# Sequence Changes in a Nanobody Against a YdhG-like Domain Protein

The target is a YdhG-like domain-containing protein from *Dactylosporangium*, and the sequence used may be one domain of it. The binder is a nanobody. Residues are numbered sequentially along each chain, not by an antibody scheme.

Target sequence: MTGDGEPSGFEELLAEHCASIGALTRHLREVILAARPDLTERVYRGWPGLGFHHPSRGCIAAVYPARDHVSVGFEHGADLPDPHGLLEGTGRRLRYLRFKPDDSAPTHEHLIEYLALATA

Starting binder sequence, the first reference: QVQLQESGGGLVQAGGSLRLSCAASGITFPKNWRAWYRQTPGKQRERIAIIYWTGYTQYVDSVKGRFTISRDDAKNTMYLQMNSLIPEDTAVYYCNLEILAGLRVEEFWGRGTQVTVSS

In silico complex, binder last:
């Protein structure tokens, strides 16, 4: 991984997805990096996705492309405030924002707000 | 300081086209996003199109396929191409630009330009 370039394995991650999912995934990655330029990226192979890691706090958020949507997951999402009712998931800790191409919500402002909550 | 100026509004007959422009000055953050909003009297301002520094765009359903947002970063100008105009598109159109300041969004607005679509 170098400078502003895409991390190793990211193109392979997107190769199994249609163009609209790829474009949305790249966009969400850019929003997260703009909001949190301090995070480092890891491409996950077992559960395909892109993790955003802090050296002392671990995974802050991860982006998971799927067939018709892209999820942004928060490892301790069950503990987050949910002021807009946008968090999905029924597990013990993980919660997700679910983005679809061409949907008007969640917005990039929503993503930035939940990132701020996840790092508080 | 960021300043935005809209142009290209006016009167047009239904079925016609207009191209709105928004010139920006004072931009110091390259990762910004821009939007067009419109407002009719008595209603809240509605975001109808948005374009990010990544090129990603979103539109509300009422303008999809008829309106196209674009940006030219070399000229610090954003555009809205408006085709197949209908009287319901009559509104004041506002240019909007947003940047991240830390984890907060700072927003900037133009003064607006009137678009009137006659039947």
């Amino acid at each position: 991984m170098t400078g502003d370039g895409e991390p190793s394995g990211f193109e392979e991650l997107l190769a199994e997805h249609c163009a609209s999912i790829g474009a949305l995934t790249r966009h969400l990655r850019e929003v997260i990096l703009a909001a949190r330029p301090d995070l480092t990226e890891r491409v996950y192979r077992g559960w395909p996705g892109l993790g955003f890691h802090h050296p002392s706090r671990g995974c802050i958020a991860a982006v998971y492309p799927a067939r018709d949507h892209v999820s942004v997951g928060f490892e301790h999402g069950a503990d987050l405030p949910d002021p807009h009712g946008l968090l999905e998931g029924t597990g013990r800790r993980l919660r997700y924002l679910r983005f679809k191409p061409d949907d008007s919500a969640p917005t990039h402002e929503h993503l930035i707000e939940y990132l701020a909550l996840a790092t508080a | 300081q960021v300043q935005l100026q809209e142009s290209g509004g006016g009167l047009v007959q239904a079925g016609g086209s207009l191209r709105l422009s928004c010139a920006a000055s004072g931009i110091t953050f390259p990762k910004n996003w821009r939007a067009w909003y419109r407002q009719t009297p008595g209603k809240q301002r509605e975001r109808i199109a948005i374009i990010y520094w990544t090129g990603y765009t979103q539109y509300v359903d009422s303008v999809k396929g008829r309106f196209t947002i674009s940006r030219d970063d070399a000229k610090n100008t954003m555009y809205l191409q408006m085709n197949s105009l209908i009287p319901e598109d009559t509104a004041v159109y506002y240019c909007n630009l947003e940047i991240l300041a830390g984890l907060r969004v700072e927003e900037f607005w133009g003064r607006g330009t009137q678009v009137t679509v006659s039947s």

Every structure and every binding effect described here is computed; none has been measured.

The site on the target is built mainly from helices. Small and greasy residues (A34, A35, I112, A116) form a shallow nonpolar surface, bordered by histidines H27 and H108 and by acids E30 and E109. A nearby loop adds D102 and D103. In the starting model, binder residues W33, Y52, W53 and Y56 lay aromatic rings on this surface, with W33 and Y52 also hydrogen-bonding to H108. L100 and L103 of CDR3 cover the alanines, and T54 hydrogen-bonds to H27. Binder R47 forms a salt bridge with target E109, while binder E98 sits close to that same acid, an apparently unfavorable pairing. Q58 and K64 hydrogen-bond to the backbone of D103 and D102, respectively.

## 1. R34->M

The first mutation replaces a charged CDR1 arginine with methionine. R34 has no steady contact with the target. Our calculations indicate that R34->M favors complex formation with the target, and the candidate becomes the reference. M34 makes no steady contact either, although the neighboring K31 now packs against target A34. The benefit is therefore probably indirect, but the contacts do not establish how it arises.

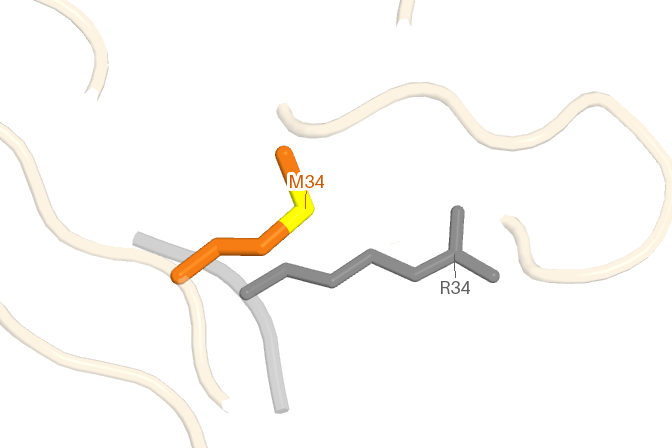
Close-up of R34->M, with the old side chain in gray and the new one in orange; target residues are drawn in blue, but none is close enough to appear here. Throughout, dashed lines are the polar contacts of just the one model drawn; the discussion ignores those that don't recur across predictions.

## 2. Y59->P

Y59 lies at the end of CDR2 and has no steady contact with the target. The mutation puts proline in its place. In the event of Y59->P, predicted affinity for the target will probably decrease by a large margin, so the reference stands. The model gives no reliable placement for this candidate, and no new contacts can be read from it. Proline restricts the backbone, which may disturb the loop even at a position that does not touch the target.

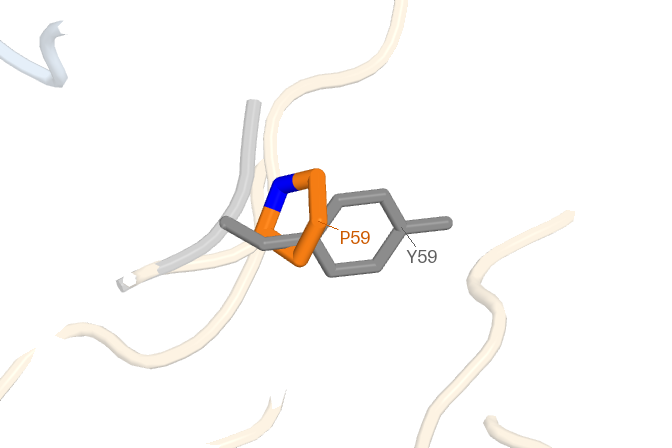
Close-up of Y59->P, laid onto the reference pose, with no target residue close enough to be drawn.

## 3. L103->I

In CDR3, L103 packs against target A35, R36 and A116. The mutation to isoleucine keeps the side chain nonpolar and changes only its shape. Binding is evaluated computationally for L103->I, which is predicted neither to help nor to hurt, and the reference is retained. I103 makes only light contact with A35, R36, I112 and A116. The similar size and greasiness of the two residues probably account for the tie.

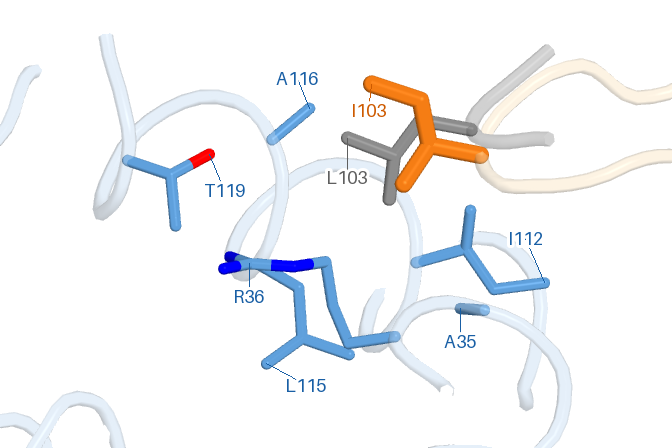
Close-up of L103->I, with target residues A35, R36, I112, L115, A116 and T119.

## 4. G102->F

G102, next to L103 in CDR3, makes only slight contact with A35. The mutation adds a large aromatic ring. For the binder in complex with the target, the G102->F variant is predicted to be an affinity-neutral change, and it is not carried forward. F102 does find a surface, packing against target P37. This extra nonpolar contact may be offset by the cost of placing a bulky residue where glycine had been.

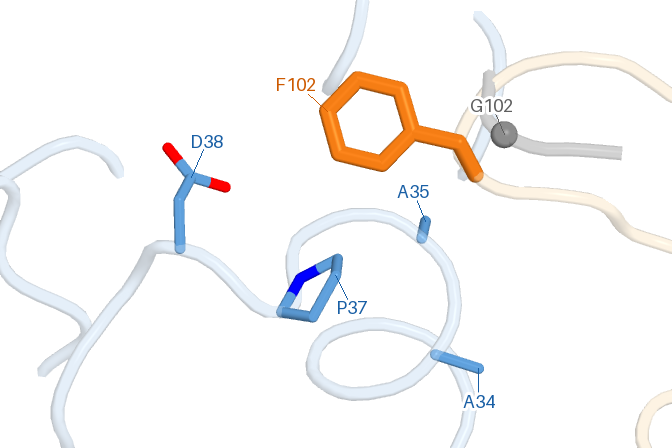
Close-up of G102->F, with target residues A34, A35, P37 and D38.

## 5. L100->I

L100 packs against A34, A35 and I112, near the middle of the greasy surface. The mutation is again leucine to isoleucine. The annotation for L100->I reads: probably a neutral change in predicted binding. The reference remains in place. I100 keeps A34 and I112 but loses A35, while L103 gains packing on L115 and T119, and V105 gains packing on I112. The nonpolar contact seems to be redistributed rather than increased.

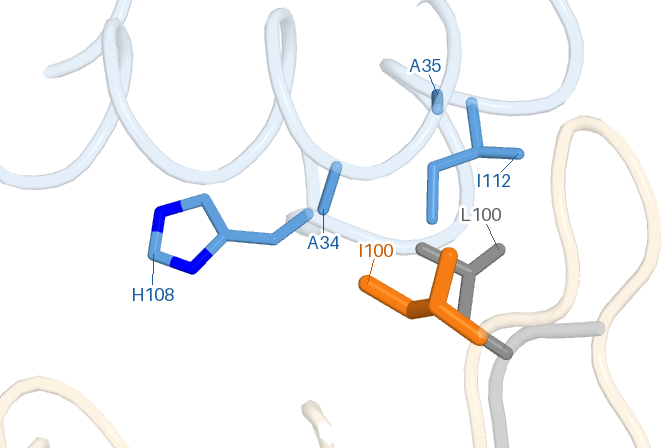
Close-up of L100->I, with target residues A34, A35, H108 and I112.

## 6. Y56->S/L100->F

Two mutations arrive together. Y56 in CDR2 packs against A23, L24 and H27 and becomes a small polar serine; L100, on A34, A35 and I112, becomes phenylalanine. The predicted outcome of Y56->S/L100->F is a large loss of binding to the target, and the reference is unchanged. Neither new residue has a dependable modelled position. Serine is too small to replace the tyrosine's packing, which may contribute, but the pair cannot show which mutation does the damage.

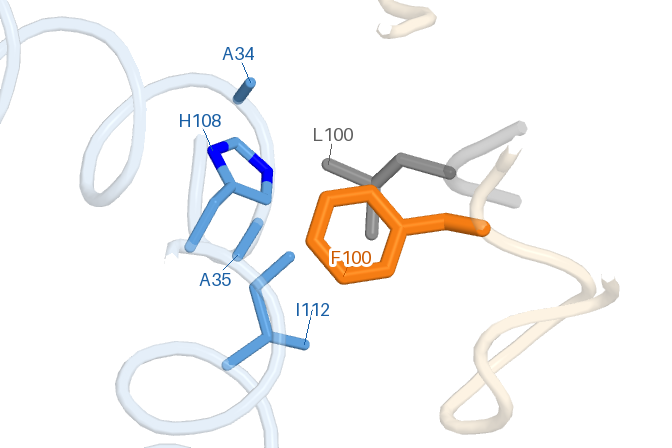
Close-up of L100->F, laid onto the reference pose, with target residues A34, A35, H108 and I112.

## 7. K31->F

K31 in CDR1 packs against target A34. The mutation exchanges its long, positively charged chain for an aromatic ring. Our calculations indicate that K31->F strongly disfavors complex formation with the target, so the candidate is set aside. The model does not settle on a trustworthy pose. A single contact with an alanine is too little to explain so large a predicted loss, and its cause remains open.

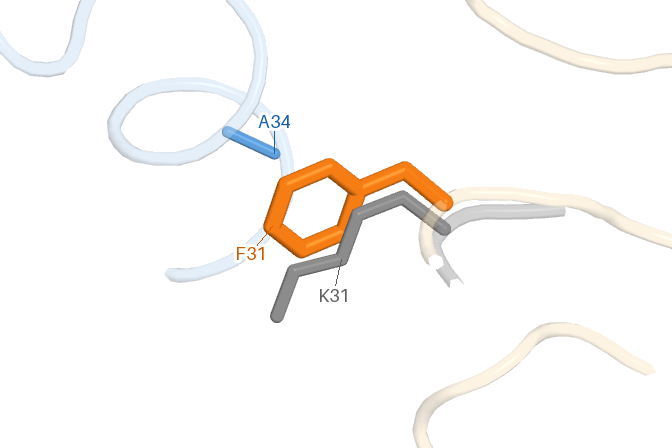
Close-up of K31->F, laid onto the reference pose, with target residue A34.

## 8. Y52->M

Y52 in CDR2 packs against the two histidines, H27 and H108. Methionine is also sizable, but it is flexible and has neither the ring nor the hydroxyl. In the event of Y52->M, predicted affinity for the target will probably fall far, and the reference is kept. No new contacts can be assigned with confidence. A plausible reason is that a purely greasy chain offers these polar histidines little.

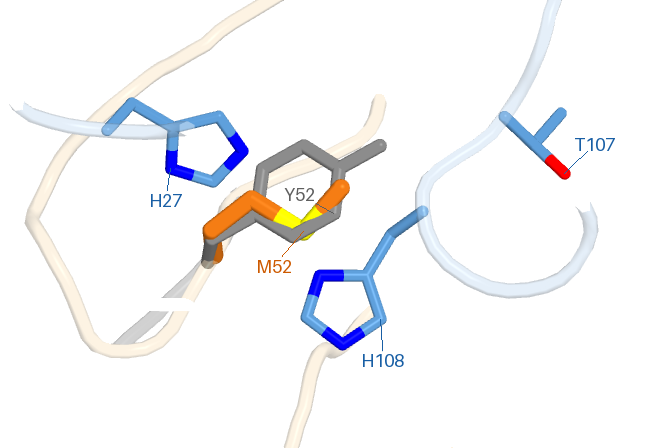
Close-up of Y52->M, laid onto the reference pose, with target residues H27, T107 and H108.

## 9. E98->F

E98 in CDR3 lies close to target E109, and the two negative charges should repel each other. The mutation to phenylalanine removes the binder's charge. Binding is evaluated computationally for E98->F, which is predicted to hurt binding badly, and the reference is not replaced. The variant has no reliable modelled pose. Relief of the repulsion evidently does not decide the prediction, and the reference contacts do not explain what the glutamate contributes.

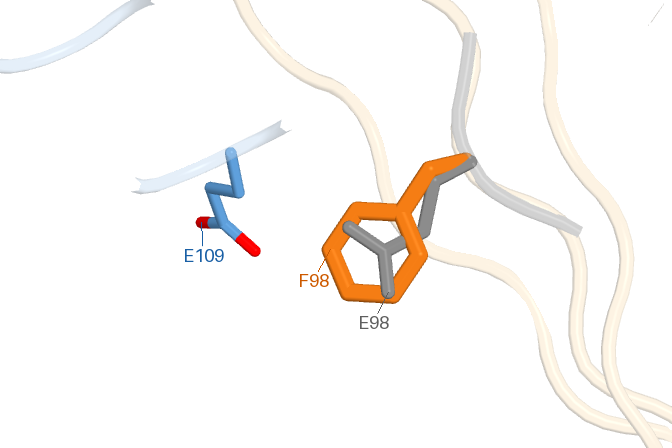
Close-up of E98->F, laid onto the reference pose, with target residue E109.

## 10. W53->Y

W53 in CDR2 packs against E30, V31 and A34. The mutation keeps an aromatic ring but makes it smaller and adds a hydroxyl. For the binder in complex with the target, the W53->Y variant is predicted to be an affinity-neutral change, and the reference stays. Y53 packs on E30 and also hydrogen-bonds to it, but its contacts with V31 and A34 disappear, as do K31's packing on A34 and T54's hydrogen bond to H27. The new polar contact probably compensates for the lost ones.

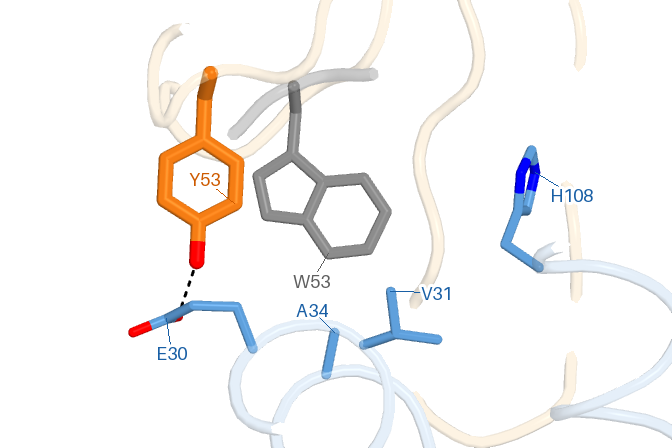
Close-up of W53->Y, with target residues E30, V31, A34 and H108.

## 11. Y56->R/Y59->L

This pair returns to two CDR2 tyrosines. Y56, packed on A23, L24 and H27, becomes a charged arginine, and Y59, with no steady target contact, becomes leucine. The annotation for Y56->R/Y59->L reads: probably a much worse binder, by prediction. The reference is unaltered, and the model offers no firm placement for either residue. Arginine's charge suits a patch containing A23 and L24 poorly, although the leucine may share the blame.

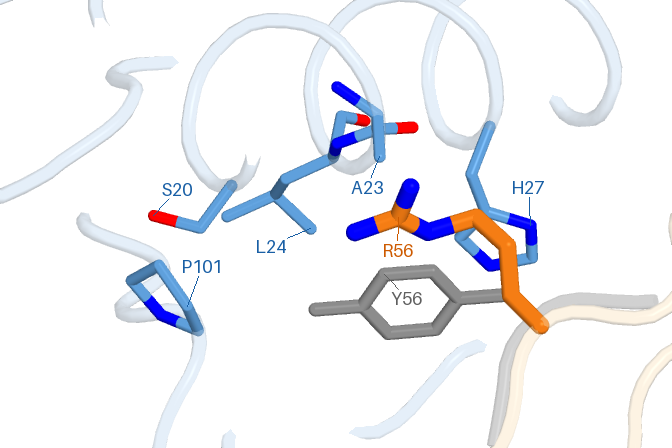
Close-up of Y56->R, laid onto the reference pose, with target residues S20, A23, L24, H27 and P101.

## 12. Y52->E/V105->I

Here Y52, packed on H27 and H108, becomes glutamate, while V105 in CDR3, which makes slight contact with I112, becomes the larger isoleucine. The predicted outcome of Y52->E/V105->I is a large gain in binding to the target, and the candidate becomes the new reference. E52 hydrogen-bonds to H27, and I105 packs on E109 and I112. E98 now hydrogen-bonds to H108 and packs on E109. In exchange, K31 loses A34, W53 loses V31, and T54 loses its hydrogen bond to H27. An acid beside histidines and a larger greasy chain beside I112 are both sensible matches, but their shares cannot be separated.

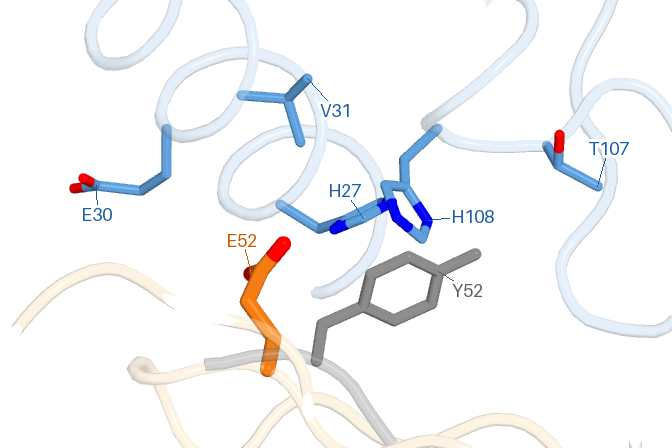
Close-up of Y52->E, with target residues H27, E30, V31, T107 and H108.

## 13. G102->L

G102, still only lightly touching A35, is now mutated to leucine. Our calculations indicate that G102->L disfavors complex formation with the target, and the reference holds. L102 makes only slight contact with A35 and P37. Its added bulk appears to earn little packing in return.

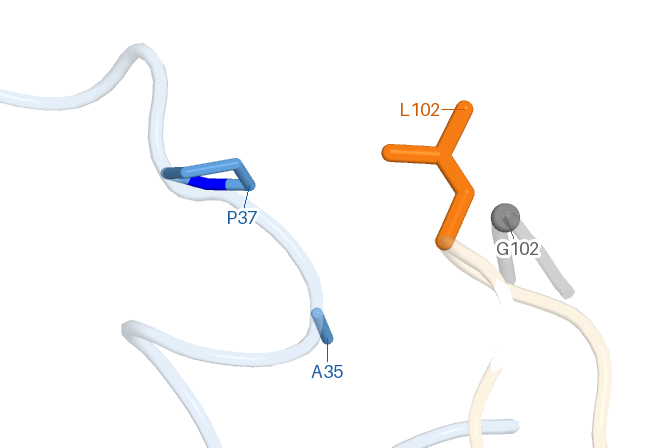
Close-up of G102->L, with target residues A35 and P37.

## 14. Y56->Q/E98->Y

Y56, on A23, L24 and H27, becomes glutamine. E98, which hydrogen-bonds to H108 and packs on E109 despite the like charge, becomes tyrosine. In the event of Y56->Q/E98->Y, predicted affinity for the target will probably decrease sharply, and the candidate is not adopted. No dependable pose emerges. The mutations remove an aromatic ring from one patch and an acid from beside H108; either loss could matter, and the pair does not separate them.

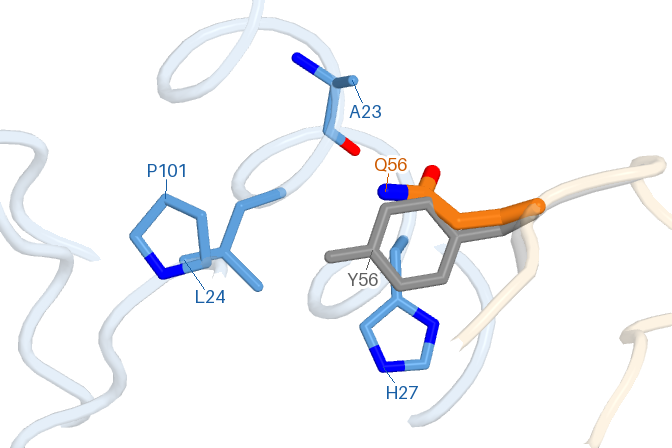
Close-up of Y56->Q, laid onto the reference pose, with target residues A23, L24, H27 and P101.

## 15. F29->N

F29 in CDR1 has no steady contact with the target. The mutation replaces its aromatic ring with a small polar side chain. Binding is evaluated computationally for F29->N, which is predicted to help, and the candidate becomes the reference. N29 does not make steady contact with the target either, so the contacts leave the gain unexplained.

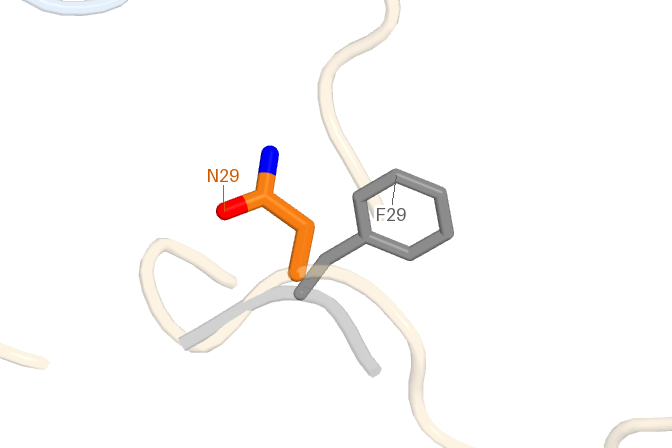
Close-up of F29->N, with no target residue close enough to be drawn.

## 16. W33->R/T54->F

W33 in CDR1 packs against V31, H108 and I112, and becomes arginine. T54 in CDR2 packs on E30 and becomes phenylalanine. For the binder in complex with the target, the W33->R/T54->F variant is predicted to be a strongly affinity-reducing change, and the reference is kept. The modelled pose is not reliable. Placing a charge where tryptophan meets V31 and I112 is a likely problem, but the contribution of F54 is unknown.

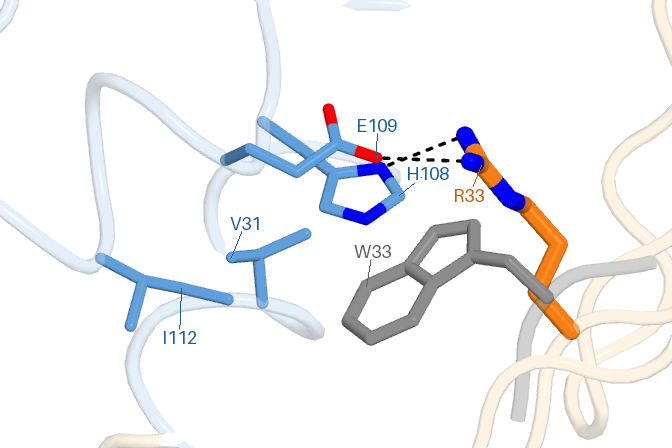
Close-up of W33->R, with target residues V31, H108, E109 and I112.

## The final design

The best design overall is the candidate from section 15. It combines R34->M, Y52->E, V105->I and F29->N, and is predicted to bind far better than the starting nanobody.

Final binder sequence: QVQLQESGGGLVQAGGSLRLSCAASGITNPKNWMAWYRQTPGKQRERIAIIEWTGYTQYVDSVKGRFTISRDDAKNTMYLQMNSLIPEDTAVYYCNLEILAGLRIEEFWGRGTQVTVSS

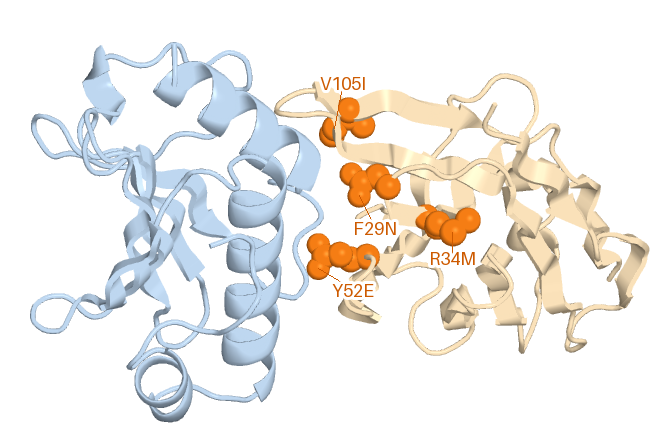
The whole final complex, with the target in pale blue, the binder in pale orange, and the side chains that differ from the start shown as orange spheres.

## What this target wants from a binder

The predictions favor a binder that covers the greasy helix surface while answering the polar groups around it. L100 and L103 cover the alanines, and isoleucine serves about equally well at either position. I105 extends this surface over I112. W33 and Y56 supply aromatic packing; every replacement tried at these positions fares far worse, but always alongside a second mutation, so their importance is likely rather than proven. At 53, tryptophan and tyrosine are predicted to be equivalent.

Around the rim, charge and polarity matter. Position 52 appears to suit glutamate, which reaches H27, though its gain came together with I105; methionine there is strongly disfavored. E98 is worth keeping despite its closeness to E109: phenylalanine alone is predicted to be very harmful, and tyrosine fails as part of a pair. R47 and K64 complement E109 and D102 in the final model, although neither was varied.

Some positions matter without touching the target. Methionine at 34 and asparagine at 29 are favored for reasons the contacts do not show, whereas proline at 59 is strongly disfavored. The predictions also advise against phenylalanine at 31 and against filling G102, where phenylalanine gains nothing and leucine costs affinity.